Designing a minibinder against an AMIN-like domain protein

A phenylalanine in a loop of the target, with a proline beside it, offers a binder a nonpolar surface amid several arginines. The target is an AMIN-like domain-containing (lipo)protein from Frankiaceae, and the binder is a 67-residue chain with a long acidic leading loop and two helices. All structures and binding outcomes here are computed, not measured.

Target sequence: MSPAAPVMPVTPVLTGISAAHAASARADLVRFHFQLAAPSEVTARYVPTSELIQDGSGLPVAVRGRSFVKVVFHNAAAHDEQGRATAPRNLFPIRATTNVVQVRSGGDFEGVVTYFVGLRQSAPGPQVQPTVQHTGTSVIVAIPTR

Starting binder: MAYDDYDDFEEEELTEEEREEYNREADEVERELEEMYKRMGPGKFSRDDFRRAMNILEREIFRRIKR

Folding the sequences together gives this model.
Amino acid sequence: MSPAAPVMPVTPVLTGISAAHAASARADLVRFHFQLAAPSEVTARYVPTSELIQDGSGLPVAVRGRSFVKVVFHNAAAHDEQGRATAPRNLFPIRATTNVVQVRSGGDFEGVVTYFVGLRQSAPGPQVQPTVQHTGTSVIVAIPTR
Amino acid sequence: MAYDDYDDFEEEELTEEEREEYNREADEVERELEEMYKRMGPGKFSRDDFRRAMNILEREIFRRIKR
């Protein structure tokens, strides 16, 4: 007898990252594309350089910029079942943006995928924050531009 | 405000082949610096030292590719 067949959790796997400026939104959009489904728990916030640390290992993360956004995906992976990376660790240089200069991995550890986004501009005041939008199997982080 | 915390060298466009080469070399440098950081510890090779070294070495990679 099979007990009620559980709904097998499918861990979203990150497979692509791209970035471009959206003039109508006055923002650079960083798109994180996931296979099958996107994770529901995503945060994006400005962080000081003291937080540029790889999750799990504690190793430093080098990302270019005058300010930084930390993007965290919970219940996600950026590797396949063989442990091979499925997404770039580093997106640099980036031509299509006005503020975002680099996107660099901050870890893929115990179901948490972290990326740091380096920015040409200083962090804005607290009333201006990055936003997170889910669309299809992608998560889009919108980072204000001046 | 300090404009000097930021490196502007990426203004030149890389071809797809050049981007692949740059990223491959940058990944190798990152791994080498990670091993140095593990070996020396933050008291001798700080997180800031790591960041500065990465910026310098990646800039040198970029210049070499775009010579």

Each mutant carries one or more swaps in the binder and is compared with the working design, the best so far.

What does Glu10→Tyr + Glu13→Lys + Met54→Gln + Glu58→Arg do?

Result: Predicted binding is reduced, and no reliable pose emerges. Binder Glu13 and Glu58 form salt bridges with target Arg95 and Arg104, so reversing their charges may cause repulsion. Binder Glu10 and Met54 also lie against target Phe92 and Ala62, and no single swap can be blamed.

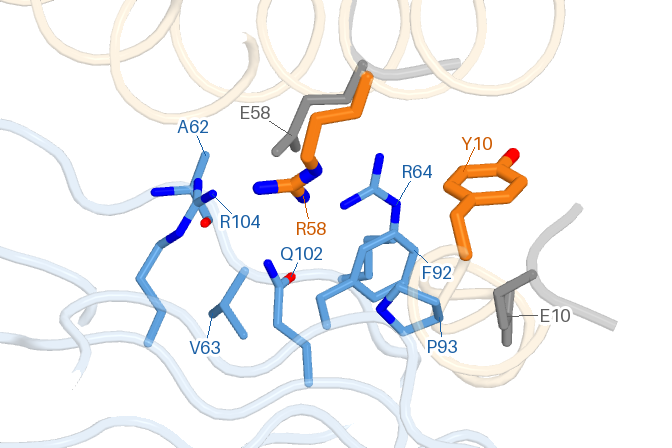
Glu58→Arg and Glu10→Tyr overlaid on the earlier pose near target Arg104 and Phe92, with old side chains gray, new ones orange and target residues blue. In every panel, a dashed line is a polar contact in that particular model; a bond that most other predictions lack is treated as absent in the text.

How does Glu34→Asp, in the first helix, fare?

Result: It is strongly disfavored by the calculation. Binder Glu34 rests against target Leu59. Aspartate keeps the charge but is a carbon shorter and less suited to helices; either may matter, though the mutant's placement is too uncertain to tell.

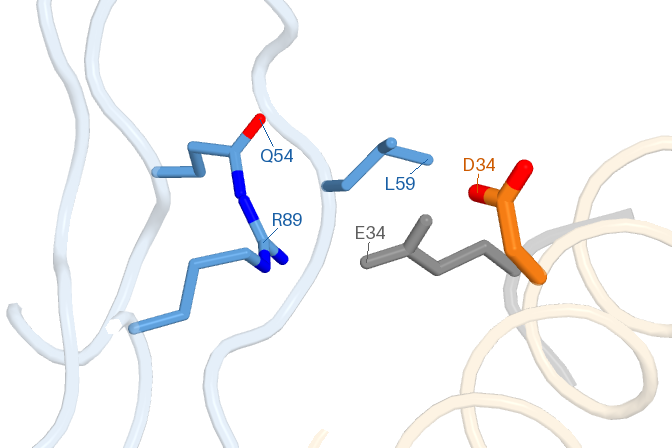
Glu34→Asp overlaid on the earlier pose near target Gln54, Leu59 and Arg89.

What follows from Glu13→Lys + Asn23→Tyr + Arg51→Phe + Arg59→Glu?

Result: The mutant is far inferior by the score and cannot be placed reliably. It again removes the acid paired with target Arg95, a possible but unisolated cause. Binder Arg51 lies against target Ala62, while binder Asn23 and Arg59 only graze the target.

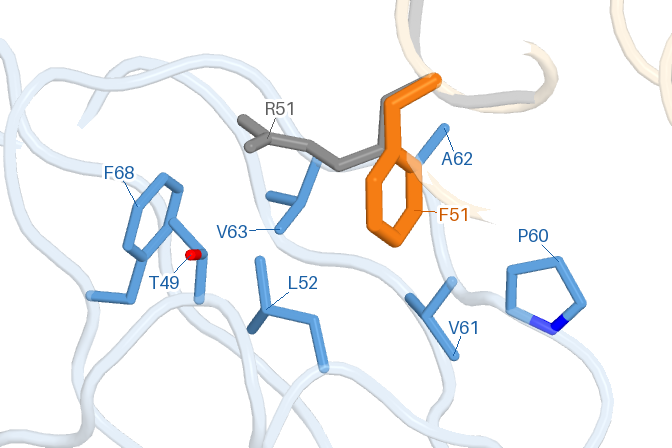
Arg51→Phe overlaid on the earlier pose near target Pro60, Val61 and Ala62.

What happens with Arg47→Trp, in the second helix?

Result: The swap is predicted to be severely damaging. Binder Arg47 lies along target Ile53 and Pro60. A broad, rigid indole may not fit where a flexible chain does, though no trustworthy pose confirms this.

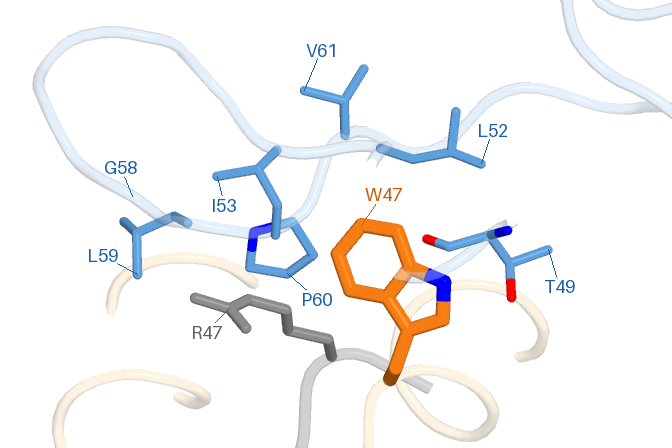
Arg47→Trp near target Ile53 and Pro60.

How does Phe9→Tyr + Leu14→Gln + Glu30→Gln + Tyr37→Asp compare?

Result: Predicted binding is greatly reduced, with no dependable pose. Binder Leu14 covers target Pro93, binder Tyr37 covers target Leu59 and Pro60, and binder Glu30 pairs with target Arg89. Losing nonpolar surface or that charge could each be costly. Binder Phe9 has no consistent contact at this stage.

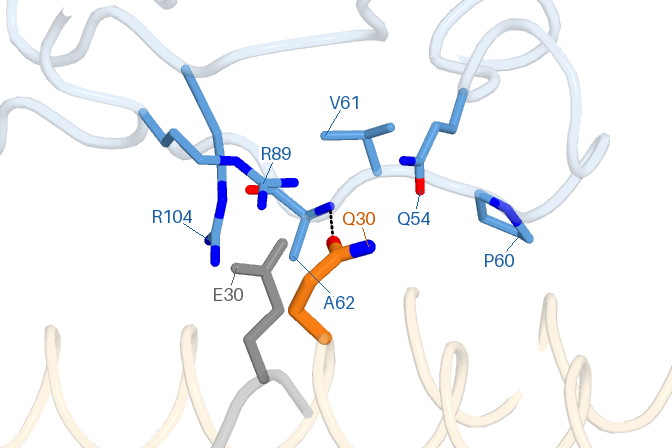
Glu30→Gln near target Arg89 and Arg104.

What is the effect of Arg51→His, in the second helix?

Result: The swap is predicted to be advantageous and enters the working design. Like the arginine, binder His51 touches target Ala62, but it also lies against target Val61 and hydrogen-bonds to its backbone. A compact polar ring seems suited to this exposed main chain. Elsewhere, binder Tyr3 gains a backbone hydrogen bond with target Gly65, binder Asp27 meets target Arg89, and binder Glu10 leaves target Phe92.

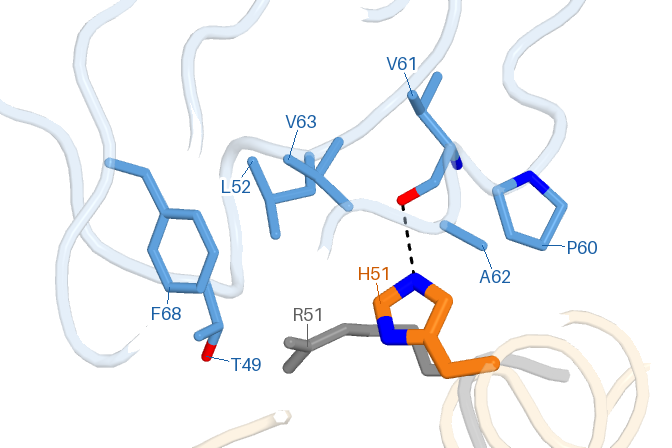
Arg51→His near target Val61 and Ala62.

What does Phe50→Tyr do in the same helix?

Result: The calculation strongly disfavors it and finds no convincing pose. Binder Phe50 sits on target Pro60 and Ala62. The added hydroxyl may be hard to accommodate in this version of the binder, but the contacts do not establish why.

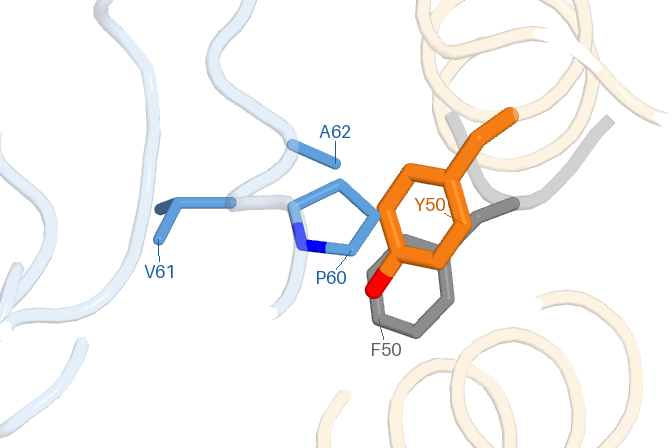
Phe50→Tyr near target Pro60, Val61 and Ala62.

How does Tyr3→Phe, in the leading loop, fare?

Result: Predicted binding is sharply reduced, and the pose becomes uncertain. Binder Tyr3 touches target Thr49 and bonds to target Gly65 through its backbone. Phenylalanine could do both, so these contacts do not explain the apparent need for the hydroxyl.

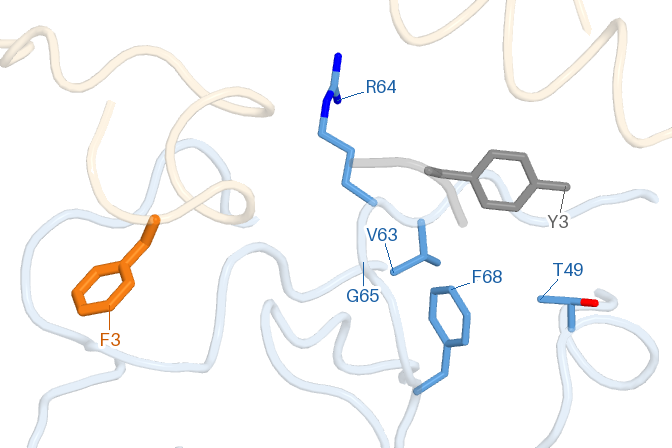
Tyr3→Phe overlaid on the earlier pose near target Thr49 and Gly65.

What comes of Phe9→Glu + Ala26→Tyr + Asp27→Glu + Tyr37→His?

Result: This mutant is much inferior by the score and lacks a reliable pose. Binder Phe9, now against target Phe92, becomes charged, and binder Tyr37 gives way to a smaller, more polar ring over target Leu59 and Pro60. The other swaps add bulk near target Arg89 and Asn90. Any could contribute.

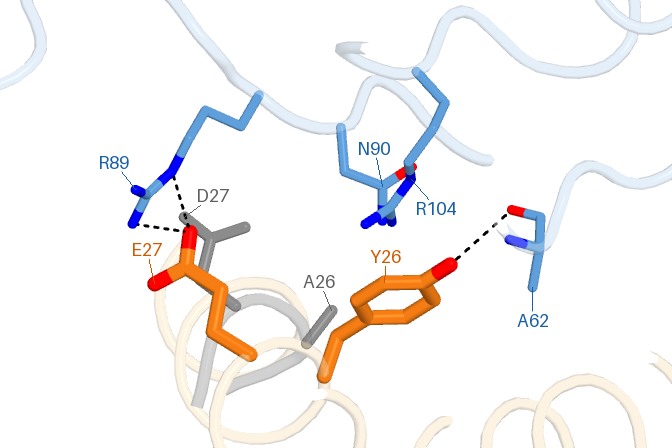
Ala26→Tyr and Asp27→Glu near target Arg89, Asn90 and Arg104.

What happens with Tyr3→Ser?

Result: It is predicted to be highly damaging, leaving the binder's placement unresolved. Serine has a hydroxyl but no ring to lay against target Thr49. Together with the phenylalanine mutant, this suggests that the position needs both the ring and its polar tip.

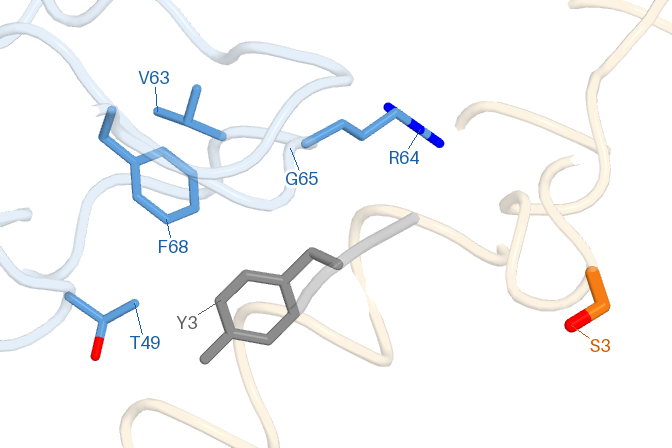
Tyr3→Ser overlaid on the earlier pose near target Thr49 and Gly65.

What does Tyr22→Phe, in the first helix, do?

Result: Predicted binding is improved, and the working design takes the swap. Either ring rests on target Phe92, so the hydroxyl appears unnecessary against this nonpolar partner. Binder Glu30 also gains a salt bridge with target Arg104, while binder Glu58 loses a hydrogen bond to target Asn90.

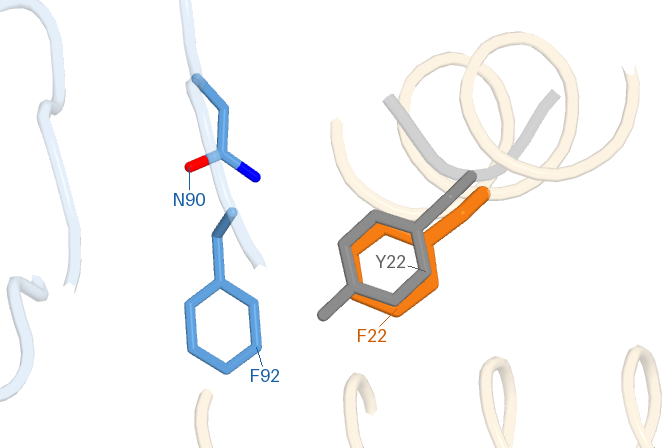
Tyr22→Phe near target Asn90 and Phe92.

How does Ala2→Asp + Phe9→Ile + Tyr37→Trp + Lys38→Arg compare?

Result: It is heavily disfavored by the calculation, with no credible pose. Binder Phe9 gives up its ring against target Phe92 and Pro93, and larger residues at binder positions 37 and 38 may crowd target Leu59. Binder Ala2 only brushes the target. The effects cannot be separated.

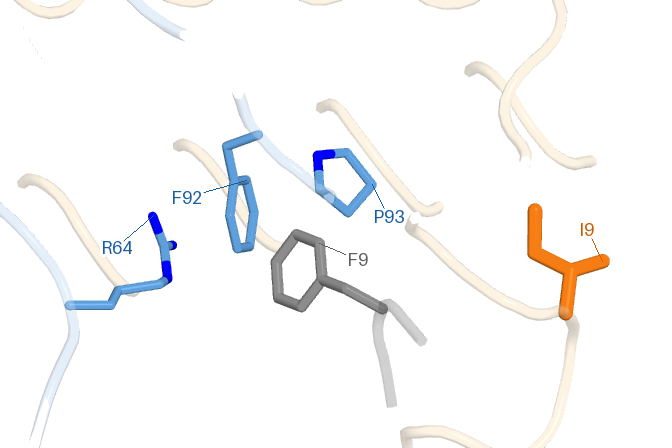
Phe9→Ile overlaid on the earlier pose near target Phe92 and Pro93.

What is the effect of Asn55→Phe, in the second helix?

Result: Predicted binding is essentially unchanged, and the working design stays as it is. Binder Asn55 touches target Arg64 and forms a backbone hydrogen bond with it. The phenylalanine spreads across target Ala62, Val63 and Arg64, but that bond is lost, as is the bridge from binder Glu30 to target Arg104. Gains and losses may cancel.

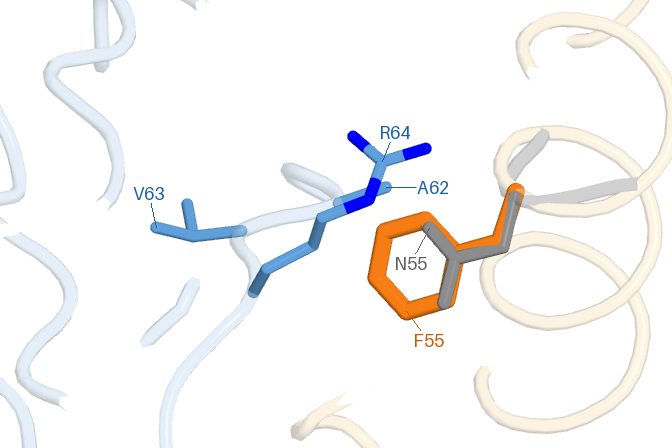
Asn55→Phe near target Ala62, Val63 and Arg64.

How does Glu10→Asp, in the leading loop, fare?

Result: The mutant is inferior by the score. Binder Asp10 keeps the glutamate's salt bridge with target Arg120 and adds a backbone hydrogen bond with target Arg95, while binder Tyr3 gains contact with target Leu52. These contacts do not account for the decline.

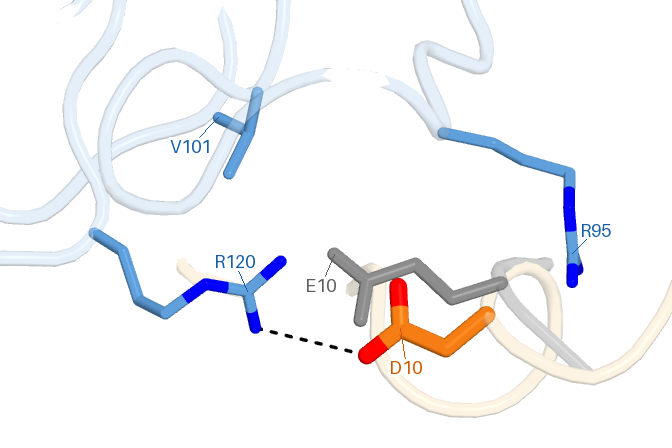
Glu10→Asp near target Arg95 and Arg120.

What does Glu11→Phe do in the same loop?

Result: Predicted binding is reduced. Binder Glu11 has no lasting contact, whereas Phe11 settles on target Phe92 and Pro93. The loop rearranges: binder Asp8 and Glu12 pair with target Arg64 and Arg120, but binder Phe9, Glu10 and Glu13 lose contacts with target Phe92, Arg120 and Arg95, respectively. The new ring seems to displace contacts as well as add them.

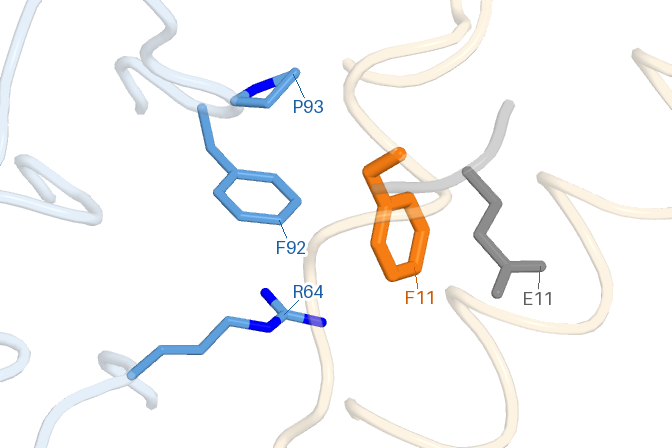
Glu11→Phe near target Phe92 and Pro93, with the old binder overlaid on the new pose.

What follows from Glu11→Phe + Met40→Leu + Phe50→Tyr + Asn55→Phe?

Result: The combination is favored by the calculation, and all four swaps are kept. Binder Phe11 covers target Phe92 and Pro93, as binder Tyr6 and Phe9 leave Phe92, and adds a backbone hydrogen bond with target Arg95. Binder Asp8 replaces Glu10 as the partner of target Arg120. Binder Phe55 spans target Ala62 to Arg64, this time keeping the backbone bond, and binder Tyr50 stays on target Pro60 and Ala62. Binder position 40 has no regular target contact before or after. None of the three aromatic swaps helps alone and Met40→Leu is untested alone, so the benefit appears to depend on context and cannot be assigned to one swap.

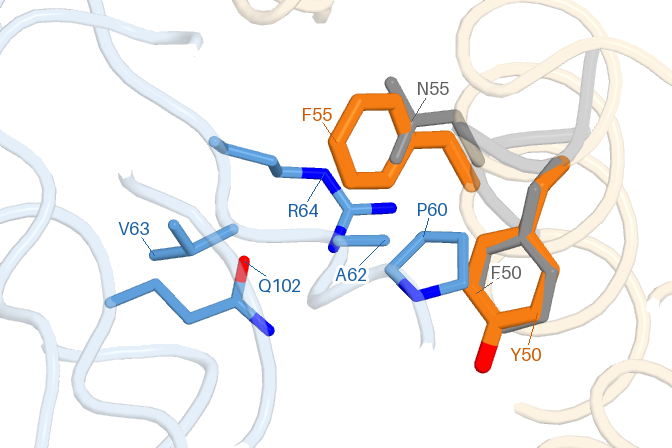
Asn55→Phe and Phe50→Tyr near target Pro60, Ala62, Val63 and Arg64.

This mutant is the best design overall, far superior to the start by the score and with a confidently modelled interface. It carries Glu11→Phe + Tyr22→Phe + Met40→Leu + Phe50→Tyr + Arg51→His + Asn55→Phe.

Final binder: MAYDDYDDFEFEELTEEEREEFNREADEVERELEEMYKRLGPGKFSRDDYHRAMFILEREIFRRIKR

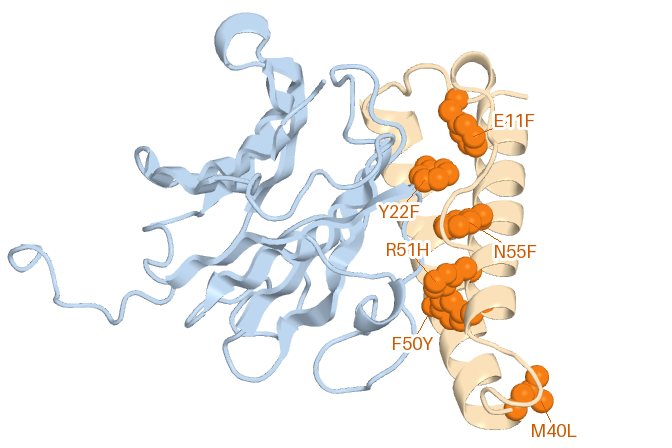
The whole final complex, with the target pale blue, the binder pale orange and side chains that differ from the start as orange spheres.

The predictions favor nonpolar cover for target Phe92 and Pro93, supplied by binder Phe11, Leu14, Phe22 and Phe62. Along target Leu59 to Arg64, they favor rings at binder positions 37, 50 and 55, with a histidine at 51 to bond to the target backbone. Around these patches, they favor acids facing arginines: binder Asp4 with target Arg64, Asp8 with Arg120, Glu30 with Arg89 and Arg104, and Glu58 with Arg64 and Arg104.

They disfavor replacing binder Tyr3 with phenylalanine or serine, shortening binder Glu34 or Glu10, and putting tryptophan in place of binder Arg47. Positive charges facing target arginines and replacements for binder Tyr37 also look risky, though these appear only in combined mutants. Phe11, Tyr50 and Phe55 are favored only together with one another and Leu40, so they should not be assumed to help singly.